A binder at this site has to cover a mixed surface: leucines and other small nonpolar residues on two helices, bordered by charged side chains and exposed backbone. The chemical problem is to bury the greasy part without leaving the polar groups short of partners. The target is an M15 family metallopeptidase from Bacillales, possibly a single domain of it, and the binder is an 83-residue helical minibinder. All structures and changes in binding described here are computed, not measured.

Target: SFIRLAHSCLDLEVRLTSGYRSAKEQNAVYAQGRSEPGRVVTNAKAGQSYHNYGLAVDFVIIHNNKADYDLNTDRNRNDIPDWQELGELGKALGFEWGGDWNSFPDYPHLQMDFGLSIRQLVAGKRPDEEETAPLADALKPLLD

Starting binder: MSLKELFKNTRSKSNSVTKGRILIAWIILKKAEREGSVNDEAYAFVKLLLMLFVAQNPGNKMIAELARRLDEDLEKVRKKQNQ

The binder's second and third helices face the target, mainly around target residues 4–11 and 85–93. Each design mutates the baseline, the best binder up to that point, and is compared with it. Mutations always refer to the binder.

## Design 1: E41W

E41W: a worse binder, by prediction. In the third helix, E41 forms a salt bridge with target R4, hydrogen-bonds to S8 and lies against L5. Tryptophan gives up the charge and adds bulk, but no reliable complex emerges to show which matters more.

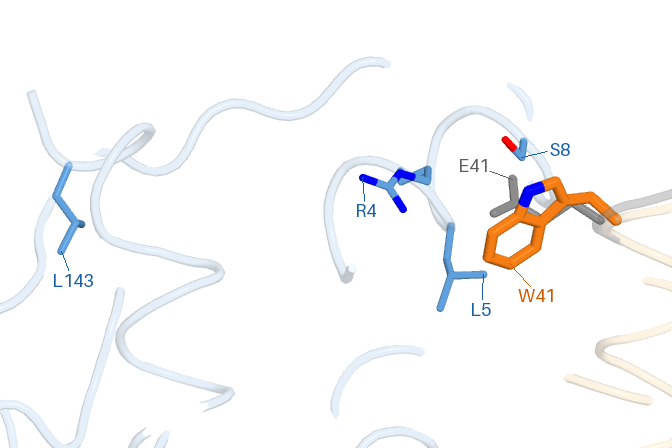
E41W beside target R4, L5 and S8, with the old side chain gray, the new one orange and target residues blue. The close-ups each come from a single predicted structure, whose polar contacts are dashed; the discussion ignores those that don't recur across predictions.

## Design 2: G20A

Consider G20A. Relative to the baseline, predicted affinity is raised, and the mutation is kept. Glycine in the second helix only grazes target E88 and A92, whereas alanine rests against both and K91, although binder I24 loses touch with target L10. The methyl group probably fills a small gap and may also steady the helix.

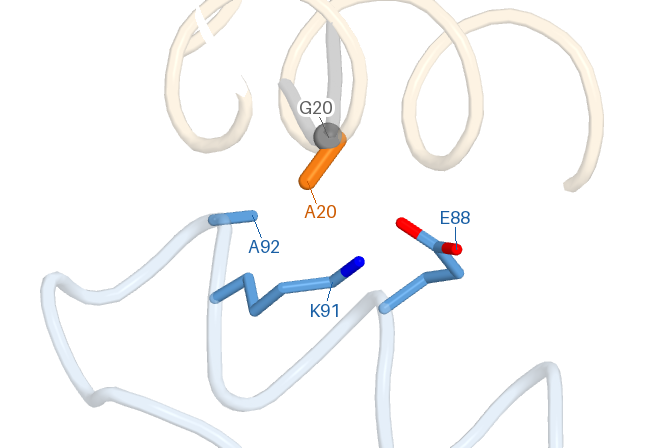
G20A with target E88, K91 and A92.

## Design 3: L49E

Carrying L49E, the binder is greatly impaired in predicted binding. L49, in the third helix, only brushes target A92, yet with glutamate the binder cannot be placed reliably. The leucine may support nearby nonpolar packing, where a charge would be costly.

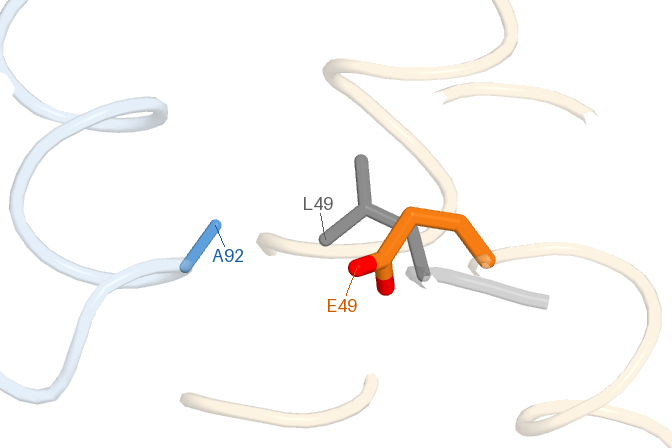
L49E with target A92.

## Design 4: E41Y

Seemingly, the E41Y variant's modelled affinity is lower than the baseline's. Tyrosine still lies against target R4, L5 and S8, but the salt bridge and hydrogen bond are gone. Covering the same surface apparently cannot replace them.

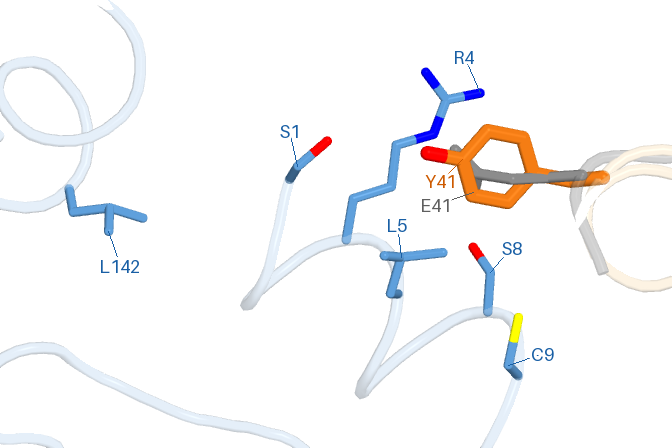
E41Y with target R4, L5, S8 and C9.

## Design 5: V17R and R21I

The predicted effect of V17R with R21I is an improvement, and this becomes the baseline. In the second helix, V17 scarcely reaches target K91, while R17 meets G94 and hydrogen-bonds to the backbone of A92. R21 previously bonded to that backbone, and I21 retains only the packing against A92. The hydrogen bond thus passes between positions, but neither mutation can be credited alone.

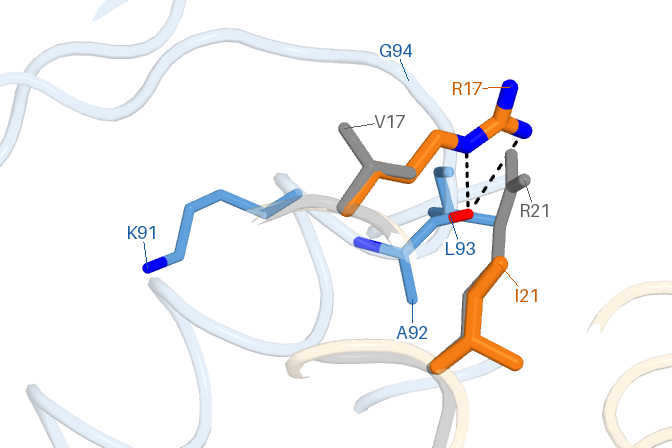
V17R and R21I with target K91, A92, L93 and G94.

## Design 6: I28H and F45Y

I28H with F45Y: a far worse binder, as computed. Binder I28 touches target C9, and F45 sits among target L5, C9, L89 and L93. Both mutations put polar groups into this nonpolar patch, which plausibly explains why no dependable complex is found. Either or both could be responsible.

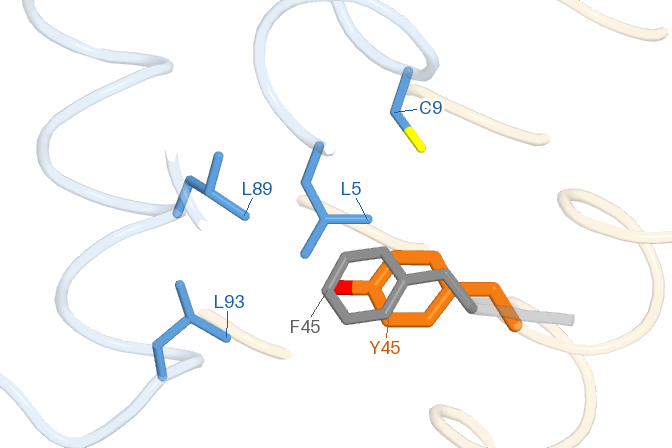
F45Y with target L5, C9, L89 and L93.

## Design 7: K31R, E33K and Q56R

Consider K31R, E33K and Q56R together. Predicted affinity is neither appreciably raised nor lowered, so the baseline stays. K31, in the second helix, forms a salt bridge with target D11, while R31 instead hydrogen-bonds to the backbone of target S8 and C9. A like-charge approach between binder E35 and target D11 also disappears. Positions 33 and 56 make no lasting target contact in either form. The gains and losses may cancel.

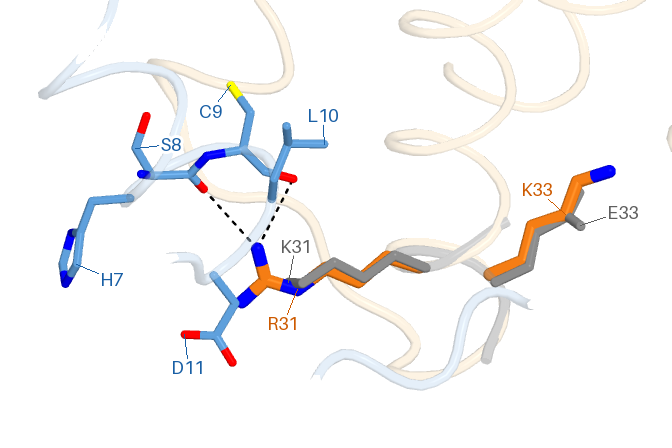
K31R and E33K with target S8, C9 and D11.

## Design 8: R17M and I24F

Carrying R17M and I24F, the binder is severely impaired in predicted binding, with no trustworthy placement. Methionine cannot supply R17's hydrogen bond to target A92, and phenylalanine may be too large for I24's space against target E88 and L89. The two effects cannot be separated.

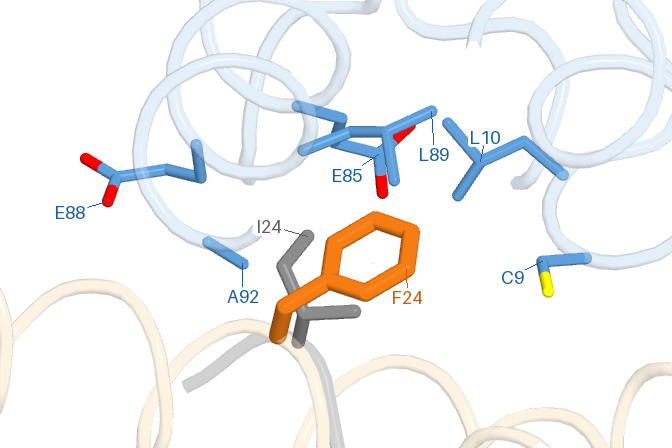
I24F with target L10, E85, E88 and L89.

## Design 9: R11K

The R11K variant's computed affinity appears about the same as the baseline's. This binder loop position stays positive and does not consistently touch the target with either residue. The mutation is dropped.

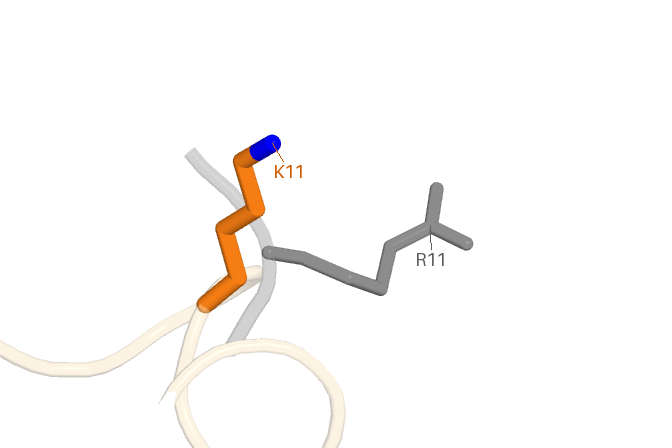
R11K, with no target residue near enough to draw.

## Design 10: A42F

The predicted effect of A42F on binding is a large reduction. A42, in the third helix, sits directly against target C9. A space that fits a methyl group probably cannot take a ring, and the variant yields no convincing complex.

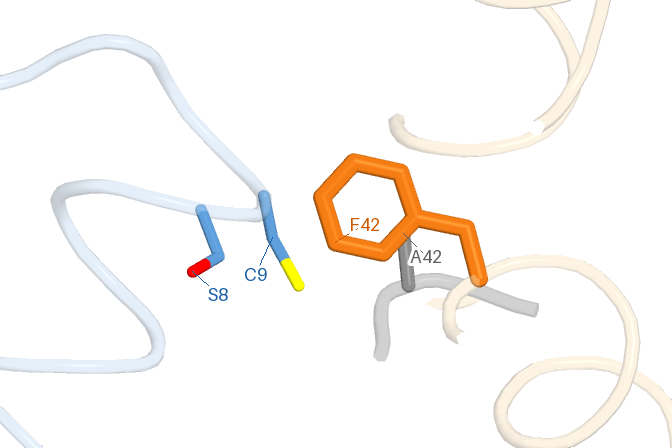
A42F with target S8 and C9.

## Design 11: R17Y and F45I

R17Y with F45I: a much worse binder in the prediction, and one that cannot be positioned reliably. The first mutation removes the arginine that bonds to target A92. The second keeps position 45 nonpolar, but shorter, branched isoleucine may not span target L5, C9, L89 and L93. Neither is tested alone.

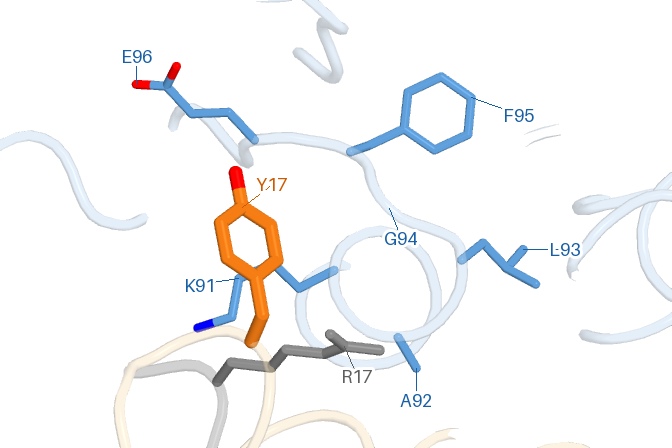
R17Y with target K91, A92, L93 and G94.

## Design 12: D40E

Consider D40E. Modelled affinity is essentially level with the baseline's, and the mutation is not kept. Neither acid at this third-helix position engages the target steadily, so the extra methylene has little to act on.

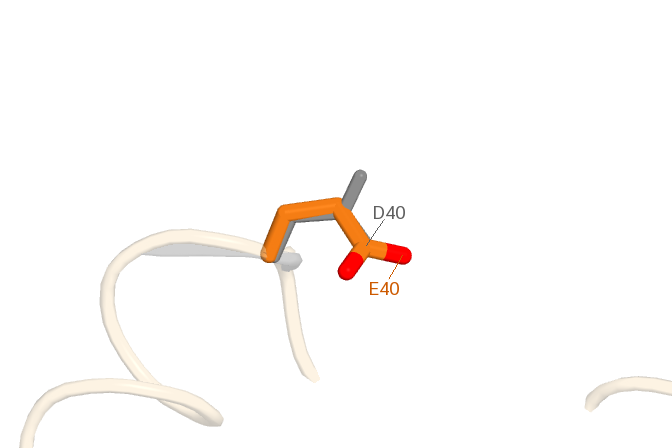
D40E, with no target residue close enough to show.

## Design 13: L49A

Carrying L49A, the binder is strongly impaired in predicted binding. The faint contact with target A92 goes and, more tellingly, binder F45 loses target C9, L89 and L93. Alanine adds no charge, so this result and L49E together suggest that leucine's nonpolar bulk holds F45 in place.

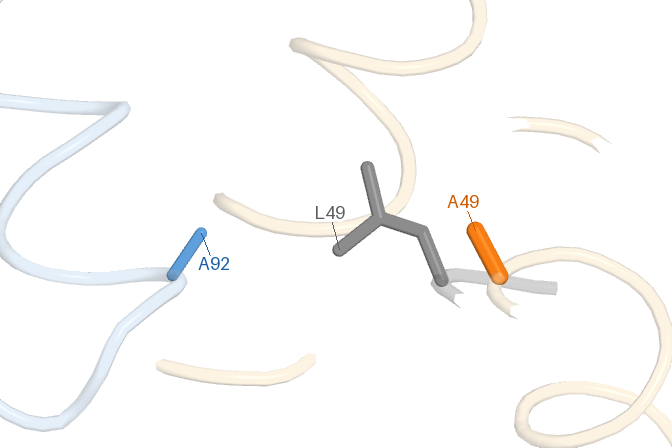
L49A with target A92.

## Design 14: E41R

The E41R variant's predicted affinity is lower than the baseline's. Arginine still touches target L5 and hydrogen-bonds to S8, but it sets a positive charge beside R4 where glutamate made a salt bridge. Keeping the hydrogen bond is apparently not enough.

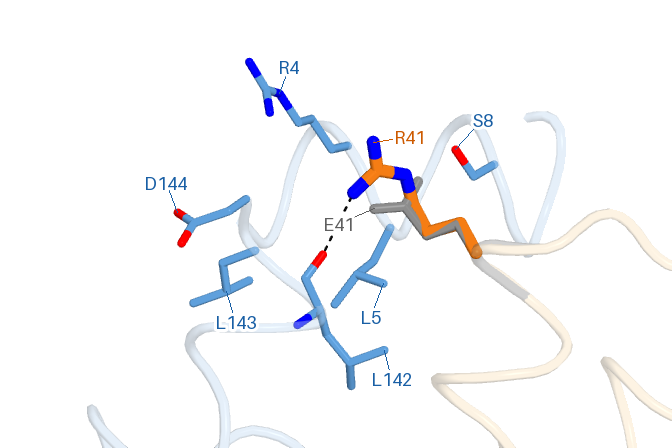
E41R with target R4, L5 and S8, the old binder overlaid on the new pose.

## Design 15: K31R, A64K and V77I

The computed effect of K31R, A64K and V77I is an improvement, and all three are carried forward. R31 again trades the salt bridge with target D11 for hydrogen bonds to the backbone of S8 and C9, and binder E35 no longer approaches target D11. Positions 64 and 77, in the fourth helix, stay clear of the target. The same interface changes accompany a neutral result in design 7, so the gain cannot be assigned to K31R.

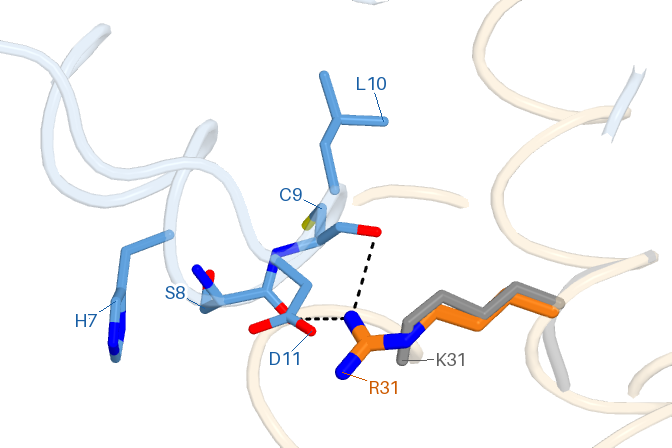
K31R with target S8, C9, L10 and D11.

## Design 16: L52K

L52K: a better binder by prediction, and the new baseline. Neither residue at this third-helix position holds a target contact, and binder R17 loses its hydrogen bond to target A92. The contacts do not explain the gain.

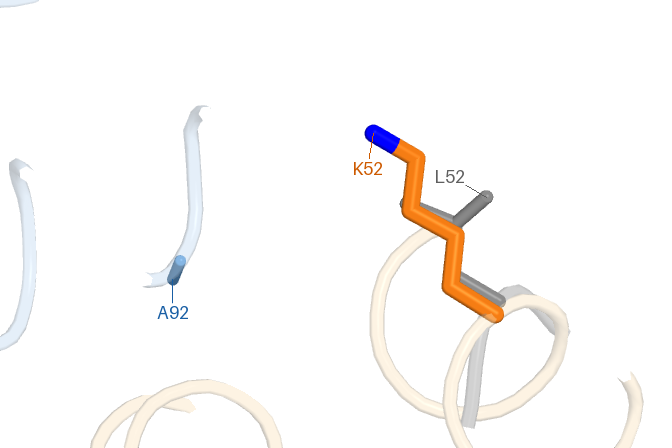
L52K with target A92.

## Design 17: E41K

Consider E41K. Relative to the baseline, predicted affinity is sharply lowered. Lysine puts a like charge near target R4 and still touches S8, but loses the hydrogen bond to S8 and the contact with L5. Arginine keeps both, which may explain its smaller penalty against an earlier baseline.

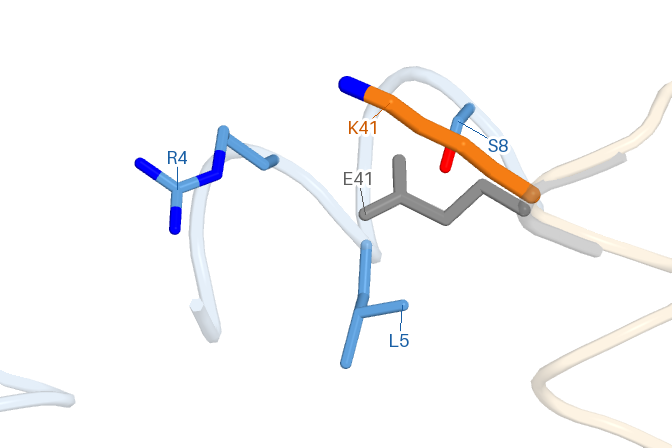
E41K with target R4, L5 and S8.

## Design 18: I21P, E41F and F45I

Carrying I21P, E41F and F45I, the binder is heavily impaired in predicted binding and has no credible bound arrangement. Proline may distort the second helix where it meets target A92, F41 cannot pair with target R4, and I45 removes the ring from the nonpolar patch. Any of these could contribute.

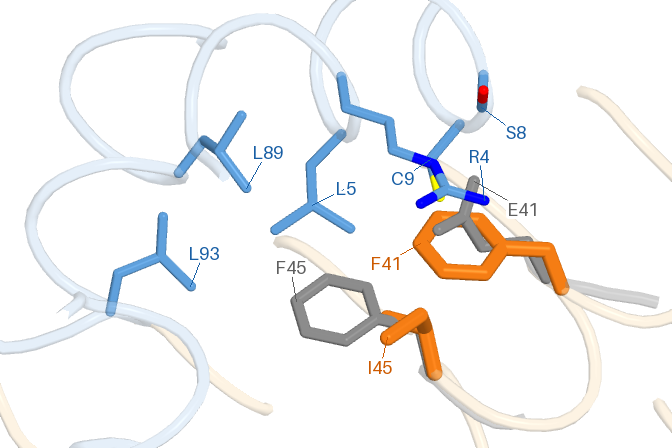
E41F and F45I with target R4, L5, S8, C9, L89 and L93.

## Design 19: R31Y

Seemingly, the R31Y variant's modelled affinity is far below the baseline's. R31 hydrogen-bonds to the backbone of target S8 and C9 and lies against D11, whereas tyrosine only skims C9, D11 and N76. Binder R34 gains a hydrogen bond to the backbone of target N76, but binder S16, R17 and A20 lose target K91, G94 and E88, respectively. This suggests that the whole helix shifts without a long, positive side chain at 31.

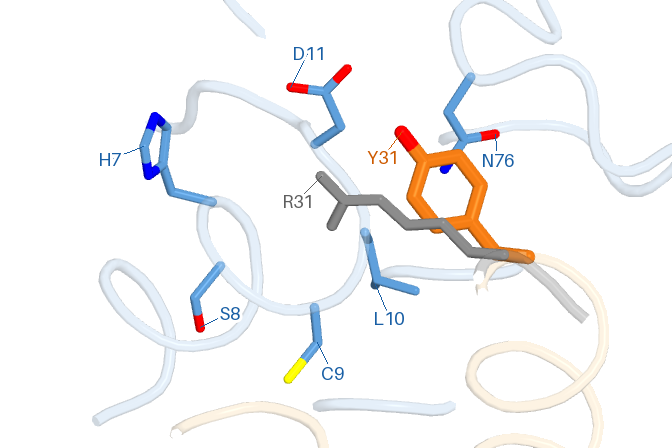
R31Y with target S8, C9, D11 and N76.

## The resulting binder

The best overall is design 16, which carries V17R, G20A, R21I, K31R, L52K, A64K and V77I. It is predicted to bind far better than the starting binder, and its interface is modelled with confidence.

Final binder: MSLKELFKNTRSKSNSRTKAIILIAWIILKRAEREGSVNDEAYAFVKLLLMKFVAQNPGNKMIKELARRLDEDLEKIRKKQNQ

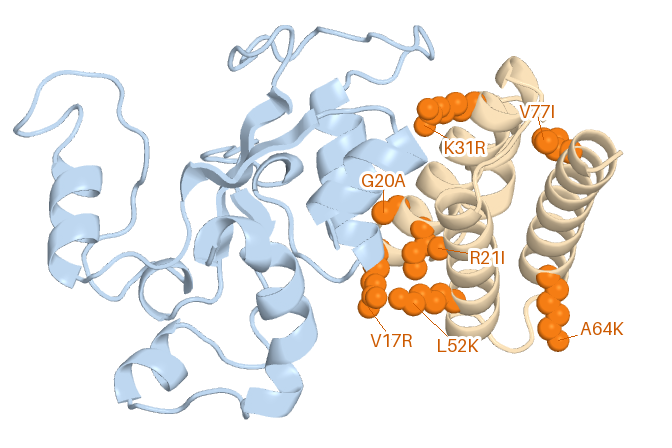
The final complex, with the target pale blue, the binder pale orange and side chains that differ from the start as orange spheres.

## What the target wants

The predictions favor a close-fitting nonpolar center. Binder F45 covers target L5, C9, L89 and L93, apparently supported by L49, and binder I24, I27 and I28 extend the packing along the second helix. Positions 24, 28 and 45 are mutated only in combinations, so their individual needs are less certain. Alanine suits both position 20, against target E88, K91 and A92, and position 42, against target C9.

At the rim, the predictions favor glutamate at binder position 41 to pair with target R4 and S8, and arginine or lysine at 31 near target S8, C9 and D11. Binder R17 and I21 are favored as a pair beside target A92 and G94, and lysine at 52 is favored for reasons that remain unclear.

The changes predicted to weaken binding, and so to avoid, are a positive or aromatic residue at 41, a bulky one at 42, a small or acidic one at 49, and tyrosine at 31.